# An antibody Fv against a PaaI family thioesterase

The target, a PaaI family thioesterase from the Terrabacteria group: MTTPTTTSAGPRLDRDSLEDASAFVRAAGLIIDEVTDSRVTGHMDLGPDHLTPWGIVHGGVYSTAVESAASLGASTAVRGRGEVAVGLTNTTHYFRSLAAGRVLVEATALYQGRTQQLWRVDITDETGRLIAHGEVRLQNVAGVSRT

The starting antibody: VH: DVQLQESGPSLVKPSQTLSLTCSVTGDSVANGYWSWIRKFPGNRLEYMGYVDYDGDIDYNPSLKSRISITRDTSKNQYYLDLNSVTTEDTATYYCANIVKDYWGQGTLVTVSA VL: DIVLTQSPATLSVTPGNSVSLSCRASQSITRRLHWYQQKSHESPRLLIKYANERLSGIPSRFSGSGSGTDFTLSINSVETEDFGMYFCQQSSKRPLTFGGGTKLEIK

The predicted pose of the binder on its target:
């Protein structure tokens, strides 16, 4: 029997990409195109692995992308002072169903305070039509490093 | 193999309605985004609108009062109606699915008295 | 509407030389910029989507770059089959719009 490798308590400062995340986060398939401390863009190529039993993309795929994009941007913004941003609230609205295709993800900071941030995330189809809209409130917390 | 083919009149008089049909084989108009695009003399392209997989419509606002795009999934066809045409509507009209890069060969429609 | 400005309007080149075609957007469109080729008497053909994703079957001499408002299509070692019109198109905001085109012609 093997146990998981234990790591330092607290969120890690030496991770800055979604490839470092668990299989759950990677299964949404969000590919990051650009990251700044106030903006993140990416895309997902949606298909059979994303569907509900009823044959449309599960809303959880969108809310996971919303969380991941906002968390990446918010953490990038505070990493220089030894912090990461952890999600407190995710509100995601779904406007249109899809069964397949590419969607584009754009996260932008609405508020970046000393202890909390608010990010807006829009998900659109390949013609620019809004598929989902989310807002994520995050807490800036001390991170840990390894040397 | 996917094919799109425009059909309809090549000449329309001013103030009449331009009506075109796009016949699709190899894919279903019930899925994806099915658009009309026109190319004016002088090589300017204009996106006109589309009908999507839900049957929902998006029109270029510049045409909104004059344009209608519909589909018939049983015939696997979709249609353009452009009302009250003028000579400025003279163009080559394409049906297209620009997401999948499917294009018809184009049909020249001339509007003149 | 988002205006796409392509330059130059005409580009004369000797086969074998390399060229760059410019497309500038009136506002940020992120990477939602696509490049089409249209030869005489043919329908448009998508070369590159999302600024730099070359479609399957498109020769590697075609490449795209840029983000935000400034975009470039590069053709390394132009071949005789490459002459024709090139259009950029944005999908960031409706209505979808095309640039005015660049004509690539033999020098």
């Amino acid at each position: 029997m093997t146990t998981p490798t234990t790591t330092s308590a607290g969120p890690r400062l030496d991770r800055d990409s979604l490839e470092d995340a668990s299989a759950f986060v990677r299964a949404a398939g969000l590919i990051i195109d650009e990251v700044t401390d106030s903006r993140v863009t990416g895309h997902m190529d949606l298909g059979p692995d994303h569907l509900t039993p009823w044959g449309i993309v599960h809303g959880g795929v969108y809310s996971t992308a919303v969380e991941s994009a906002a968390s990446l941007g918010a953490s990038t913004a505070v990493r220089g002072r030894g912090e990461v941003a952890v999600g407190l609230t995710n509100t995601t609205h779904y406007f249109r169903s899809l069964a397949a295709g590419r969607v584009l993800v754009e996260a932008t900071a609405l508020y970046q305070g000393r202890t909390q941030q608010l990010w807006r995330v829009d998900i659109t189809d390949e013609t620019g039509r809004l598929i989902a809209h989310g807002e994520v409130r995050l807490q800036n917390v001390a991170g840990v490093s390894r040397t | 193999d996917v094919q799109l083919q425009e059909s309809g009149p090549s000449l329309v008089k001013p103030s009449q309605t331009l009506s075109l049909t796009c016949s699709v084989t190899g894919d279903s108009v019930a899925n994806g985004y099915w658009s009309w695009i026109r190319k004016f003399p002088g090589n300017r392209l204009e996106y006109m609108g589309y009908v999507d997989y839900d049957g929902d419509i998006d029109y270029n606002p510049s045409l909104k009062s004059r344009i209608s795009i519909t589909r018939d999934t049983s015939k696997n066809q979709y249609y353009l109606d452009l009302n009250s045409v003028t000579t400025e509507d003279t163009a080559t009209y394409y049906c297209a699915n620009i997401v999948k890069d499917y294009w018809g060969q184009g049909t020249l429609v001339t509007v003149s008295a | 509407d988002i205006v796409l400005t392509q330059s130059p309007a005409t580009l004369s080149v000797t086969p074998g030389n390399s060229v760059s075609l410019s497309c500038r957007a009136s506002q940020s469109i992120t990477r939602r910029l696509h490049w089409y080729q249209q030869k005489s008497h043919e329908s448009p053909r998508l070369l590159i989507k999302y600024a730099n994703e070359r479609l399957s079957g498109i020769p590697s001499r075609f490449s795209g770059s840029g983000s935000g408002t400034d975009f470039t299509l590069s053709i390394n070692s132009v071949e005789t089959e490459d002459f024709g019109m090139y259009f950029c198109q944005q999908s960031s905001k409706r209505p979808l719009t095309f640039g005015g085109g660049t004509k690539l012609e033999i020098k």

The site combines a strand surface, including target Asp33, Arg102, Leu104 and Glu106, with two loops, Arg96 to Leu98 and Asp125 to Arg129. The heavy chain meets the loops, while the light chain spans the strands and the second loop. Antibody residues are labelled heavy or light and numbered sequentially along each chain.

Every structure here is modelled, and each mutation's effect is inferred from a computed score, not measured. Each round changes the parent sequence, meaning the best design so far.

## The heavy chain against the target loops

Round 1 puts phenylalanine in place of heavy Tyr53, which hydrogen bonds to the backbone of target Ser97 and rests against target Leu98. Predicted binding is essentially unchanged, and the parent stays. The ring still lies against both residues, and light Arg32 gains a hydrogen bond to the target Asp125 backbone. The hydroxyl seems dispensable.

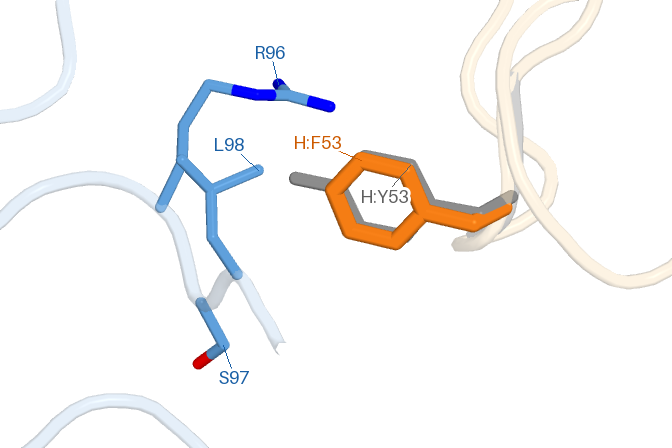
Phenylalanine (orange, new) in place of heavy Tyr53 (gray, old), with target Arg96, Ser97 and Leu98 in blue. Throughout, dashed lines are the polar contacts of just the one model drawn; only those that persist from model to model count as bonds in the text.

Round 2 tries leucine in place of heavy Tyr33, which hydrogen bonds to target Asp125 and packs against Asp125 and Thr127. This is predicted to be severely damaging and is dropped. No reliable binding pose emerges, so the reason is a guess: leucine offers neither the hydroxyl nor the flat ring that suit this polar loop.

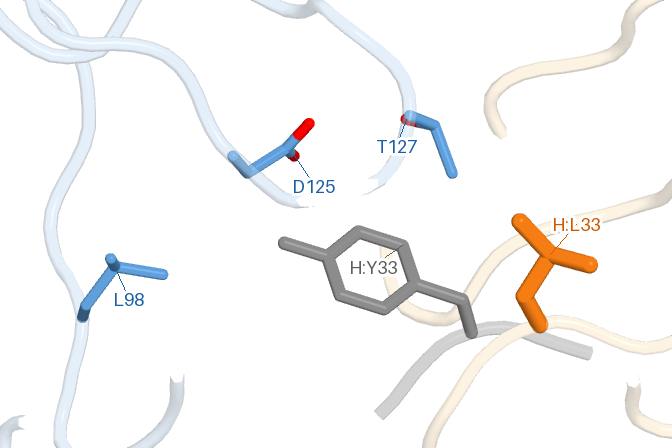
Leucine in place of heavy Tyr33, with target Leu98, Asp125 and Thr127.

Round 3 has glutamate in place of heavy Asp56, a salt bridge partner of target Arg96. The swap is predicted to be tolerated, without benefit, so aspartate remains. Glutamate keeps the bridge and adds some packing against Arg96, suggesting that either length can deliver the charge.

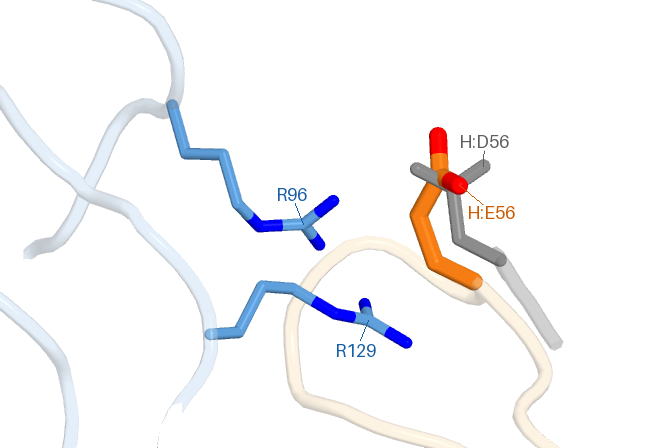
Glutamate in place of heavy Asp56, with target Arg96 and Arg129.

Round 4 returns to the contact with target Ser97 and Leu98, using aspartate in place of heavy Tyr53. Predicted binding is far weaker, and tyrosine stays. The complex cannot be modelled with confidence. Since phenylalanine is tolerated, losing the ring is a likely cause, though another negative charge among heavy Asp52, Asp54 and Asp56 may also hurt.

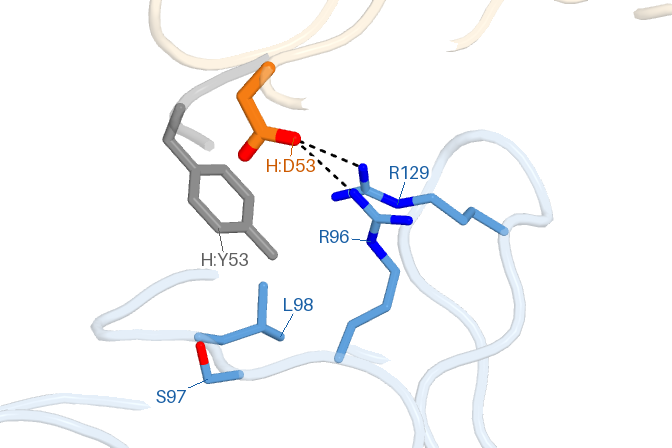
Aspartate in place of heavy Tyr53, with target Arg96, Ser97, Leu98 and Arg129.

## The light chain across the strands

Round 5 places leucine at light Arg31, which lies against target Asp33 and forms a salt bridge with it. The design is about level by the score, so the parent stands. Leucine keeps the packing without the bridge, and light Arg32 again picks up the target Asp125 backbone. Either the charge pair contributes little or that new bond offsets its loss.

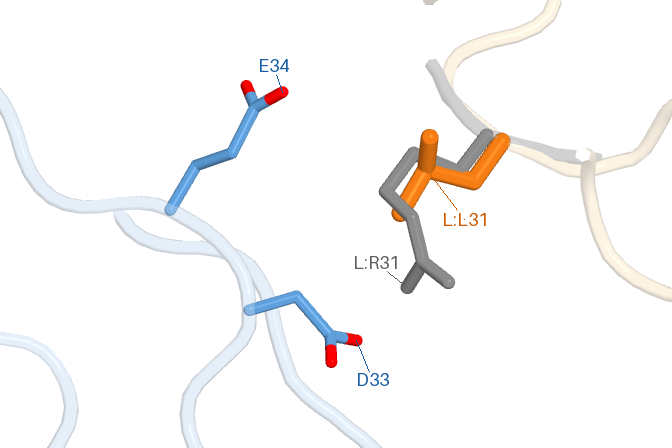
Leucine in place of light Arg31, with target Asp33 and Glu34.

In round 6, isoleucine goes in place of light Ser92, which only grazes target Gly128. Expected affinity hardly moves, and serine is kept. Isoleucine makes the same marginal contact, so its extra bulk apparently finds nothing to settle against.

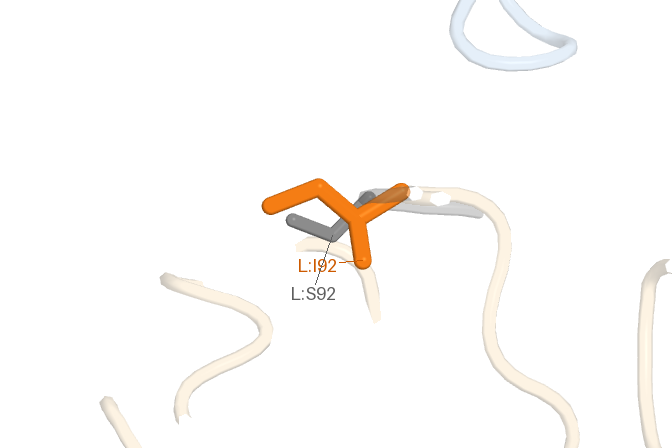
Isoleucine in place of light Ser92, with no target residue close enough to draw.

Round 7 tests glutamine in place of light Glu53, which forms a salt bridge with target Arg102. The mutation is predicted to diminish binding and is discarded. Glutamine only brushes Arg102, and a new bridge from light Arg31 to target Glu34 does not make up the difference. With side chains so alike in size, the lost charge is the probable cause.

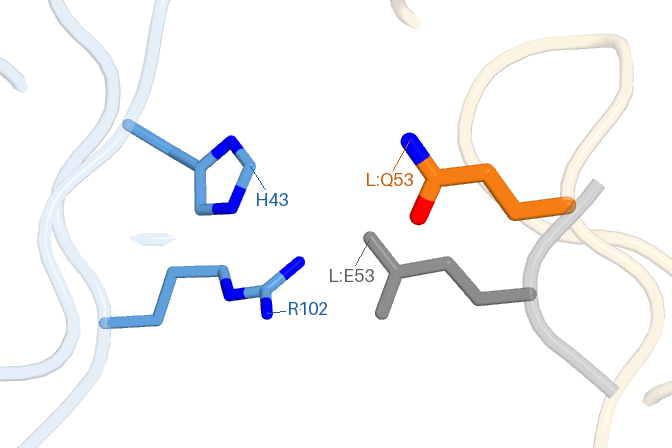
Glutamine in place of light Glu53, with target His43 and Arg102.

Round 8 tests glutamine in place of light Arg32, which packs against target Leu104 and hydrogen bonds to Thr124. This is expected to enhance affinity, and it joins the parent sequence. Glutamine keeps the Leu104 contact and gives up the Thr124 bond, while light Ser91 gains a backbone-to-backbone hydrogen bond with target Gly128. A shorter, neutral residue may sit more comfortably on hydrophobic Leu104 and let the two backbones meet.

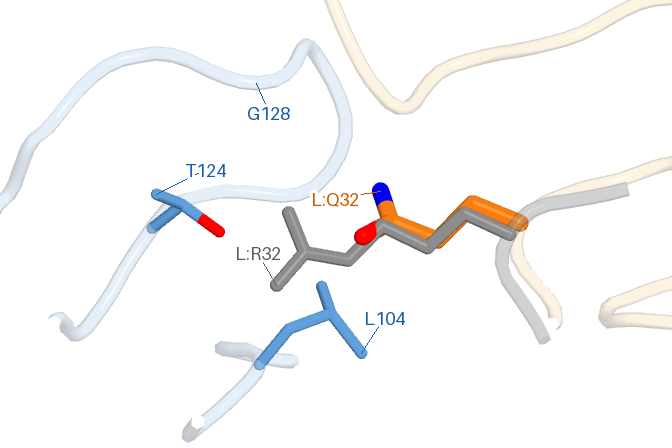
Glutamine in place of light Arg32, with target Leu104, Thr124 and Gly128.

## The margins of the interface and the third CDR loops

Round 9 puts serine in place of heavy Asn31, which has no consistent contact with the target. The change is predicted to be neutral and is not kept. Serine also finds no steady partner, which probably explains the indifference.

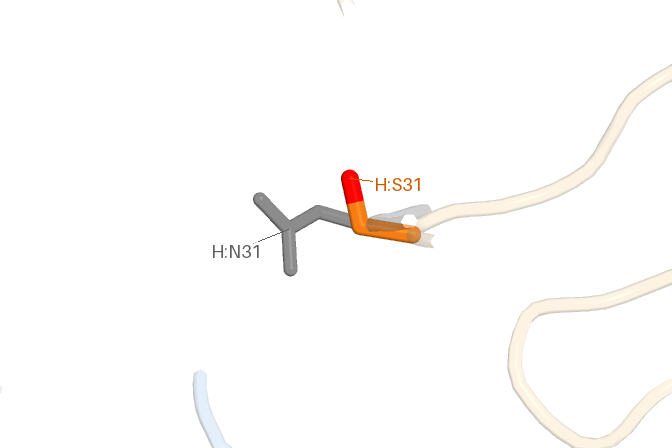
Serine in place of heavy Asn31, with no target residue close enough to draw.

Round 10 has glycine in place of light Arg94, which in the current parent lies against target Arg129 despite their matching charges. The result is inferior by the score, so arginine stays. Glycine loses that contact and merely skims target Thr127. Arginines can stack against each other, so the packing may outweigh the repulsion; glycine could also loosen the loop.

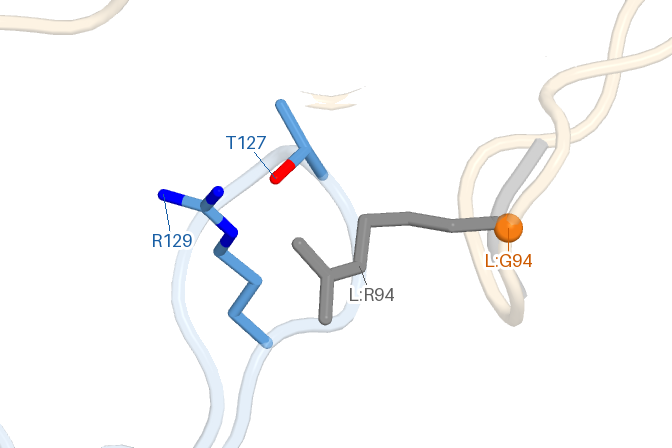
Glycine in place of light Arg94, with target Thr127 and Arg129.

Round 11 tries leucine in place of heavy Ile98, a CDR-H3 residue with no steady hold on the target. Predicted binding is stronger, and the mutation is carried forward. Leucine makes no consistent contact either, so the contacts do not explain the gain. One possibility is a shift in the loop carrying heavy Val99, which rests on target Glu126.

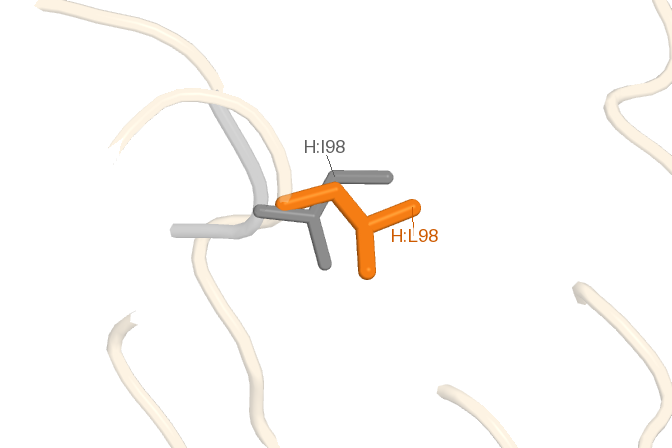
Leucine in place of heavy Ile98, with no target residue close enough to draw.

Round 12 repeats serine in place of heavy Asn31 on the updated parent, where the asparagine still lacks a steady partner. It is again predicted to be tolerated without gain, and is left out. Serine stays disengaged too, consistent with a position outside the working interface.

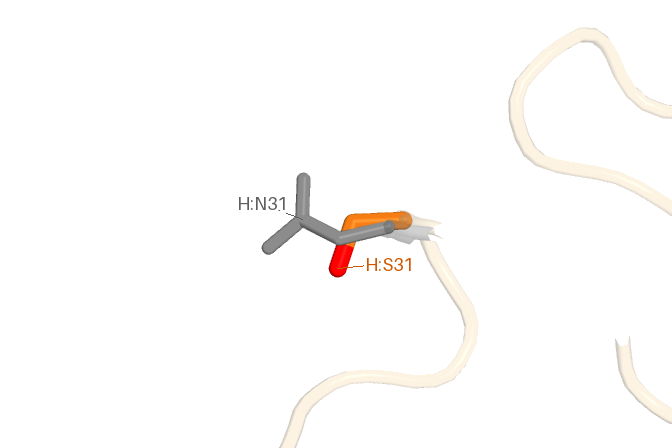
Serine in place of heavy Asn31 in the updated parent, with no target residue close enough to draw.

Round 13 brings asparagine in place of light Ser28, which lightly touches target Arg39. Expected affinity is much the same, and the parent is retained. Asparagine makes an equally faint contact, so neither small polar residue appears to engage the arginine usefully.

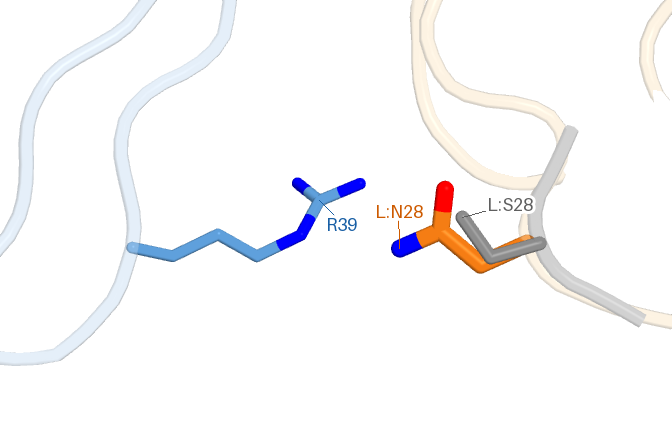
Asparagine in place of light Ser28, with target Arg39.

Round 14 revisits the glancing contact with target Gly128, with tyrosine in place of light Ser92. The mutation is predicted to boost binding and enters the parent sequence. Tyrosine reaches a new partner, target Glu106, packing against it and forming a hydrogen bond. A long, rigid side chain with a donor at its tip plausibly spans a gap that serine and isoleucine cannot.

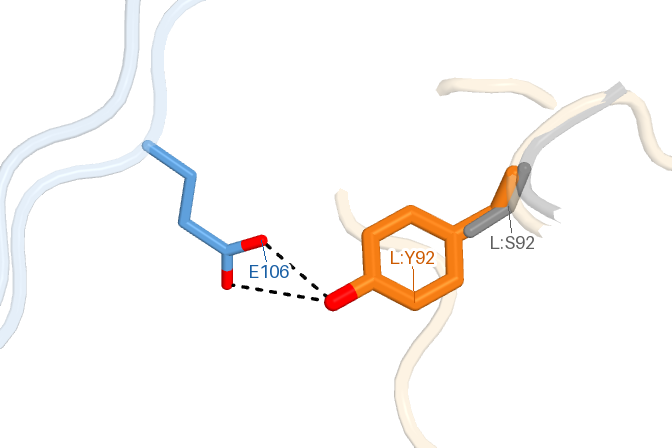
Tyrosine in place of light Ser92, with target Glu106.

Round 15 puts asparagine in place of light Tyr92, the residue now bonded to and packed against target Glu106. This is expected to reduce affinity, so tyrosine remains. Asparagine loses Glu106 and only grazes target Gly128. It can donate hydrogen bonds too, so reach is probably what it lacks.

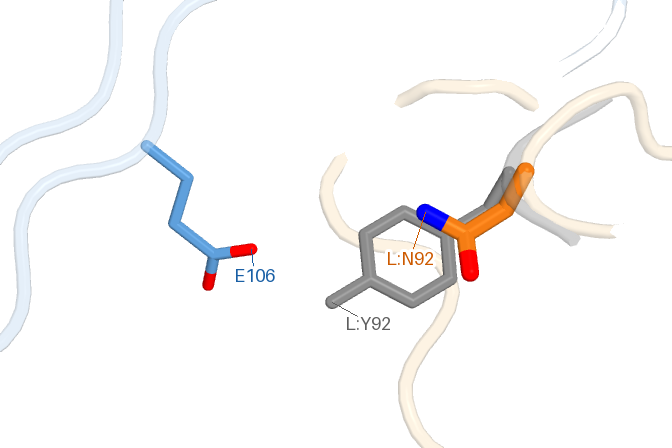
Asparagine in place of light Tyr92, with target Glu106.

## Heavy CDR-H2 and the target arginines

Round 16 has glutamate in place of heavy Asp52, which forms salt bridges with both target Arg96 and Arg129. Predicted binding is weaker, and aspartate is kept. Both bridges survive, but the longer side chain brings its carboxylate near target Asp125. That repulsion likely explains why a swap tolerated at heavy Asp56 is costly here.

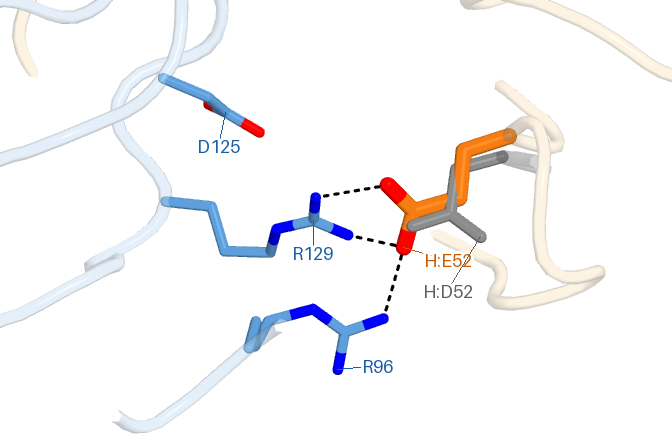
Glutamate in place of heavy Asp52, with target Arg96, Asp125 and Arg129.

## The resulting design

The best design overall carries light Gln32, heavy Leu98 and light Tyr92. It is far superior to the start by the score, and its interface is modelled with confidence.

Its sequence: VH: DVQLQESGPSLVKPSQTLSLTCSVTGDSVANGYWSWIRKFPGNRLEYMGYVDYDGDIDYNPSLKSRISITRDTSKNQYYLDLNSVTTEDTATYYCANLVKDYWGQGTLVTVSA VL: DIVLTQSPATLSVTPGNSVSLSCRASQSITRQLHWYQQKSHESPRLLIKYANERLSGIPSRFSGSGSGTDFTLSINSVETEDFGMYFCQQSYKRPLTFGGGTKLEIK

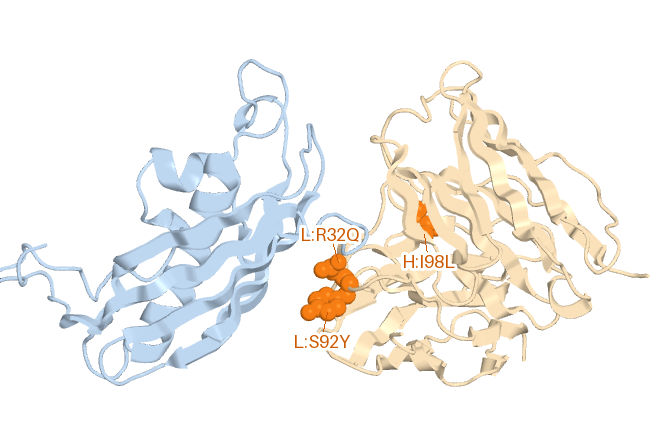
The final complex, with the target pale blue, the antibody pale orange and the side chains that differ from the start as orange spheres.

## What this target wants from a binder

The predictions favor aromatic residues against the target loops: tyrosine at heavy position 33 for Asp125 and Thr127, and tyrosine or phenylalanine at heavy 53 for Ser97 and Leu98. Heavy Tyr50 on target Thr127 and light Tyr50 on target Arg102, Leu104 and Glu126 fit this pattern, although neither is varied.

They also favor acids facing the target's arginines: a short aspartate at heavy 52, either acid at heavy 56, and glutamate at light 53. Elsewhere they prefer neutral glutamine at light 32 over target Leu104, tyrosine at light 92 to reach target Glu106, and, for unclear reasons, leucine at heavy 98.

The changes they disfavor are replacing the heavy 33 or 53 rings with leucine or aspartate respectively, neutralizing light Glu53, shortening light Tyr92, extending an acid toward target Asp125, and trimming light Arg94 to glycine, however awkward its charge looks. The substitutions tried at heavy 31, light 28 and light 31 make little predicted difference.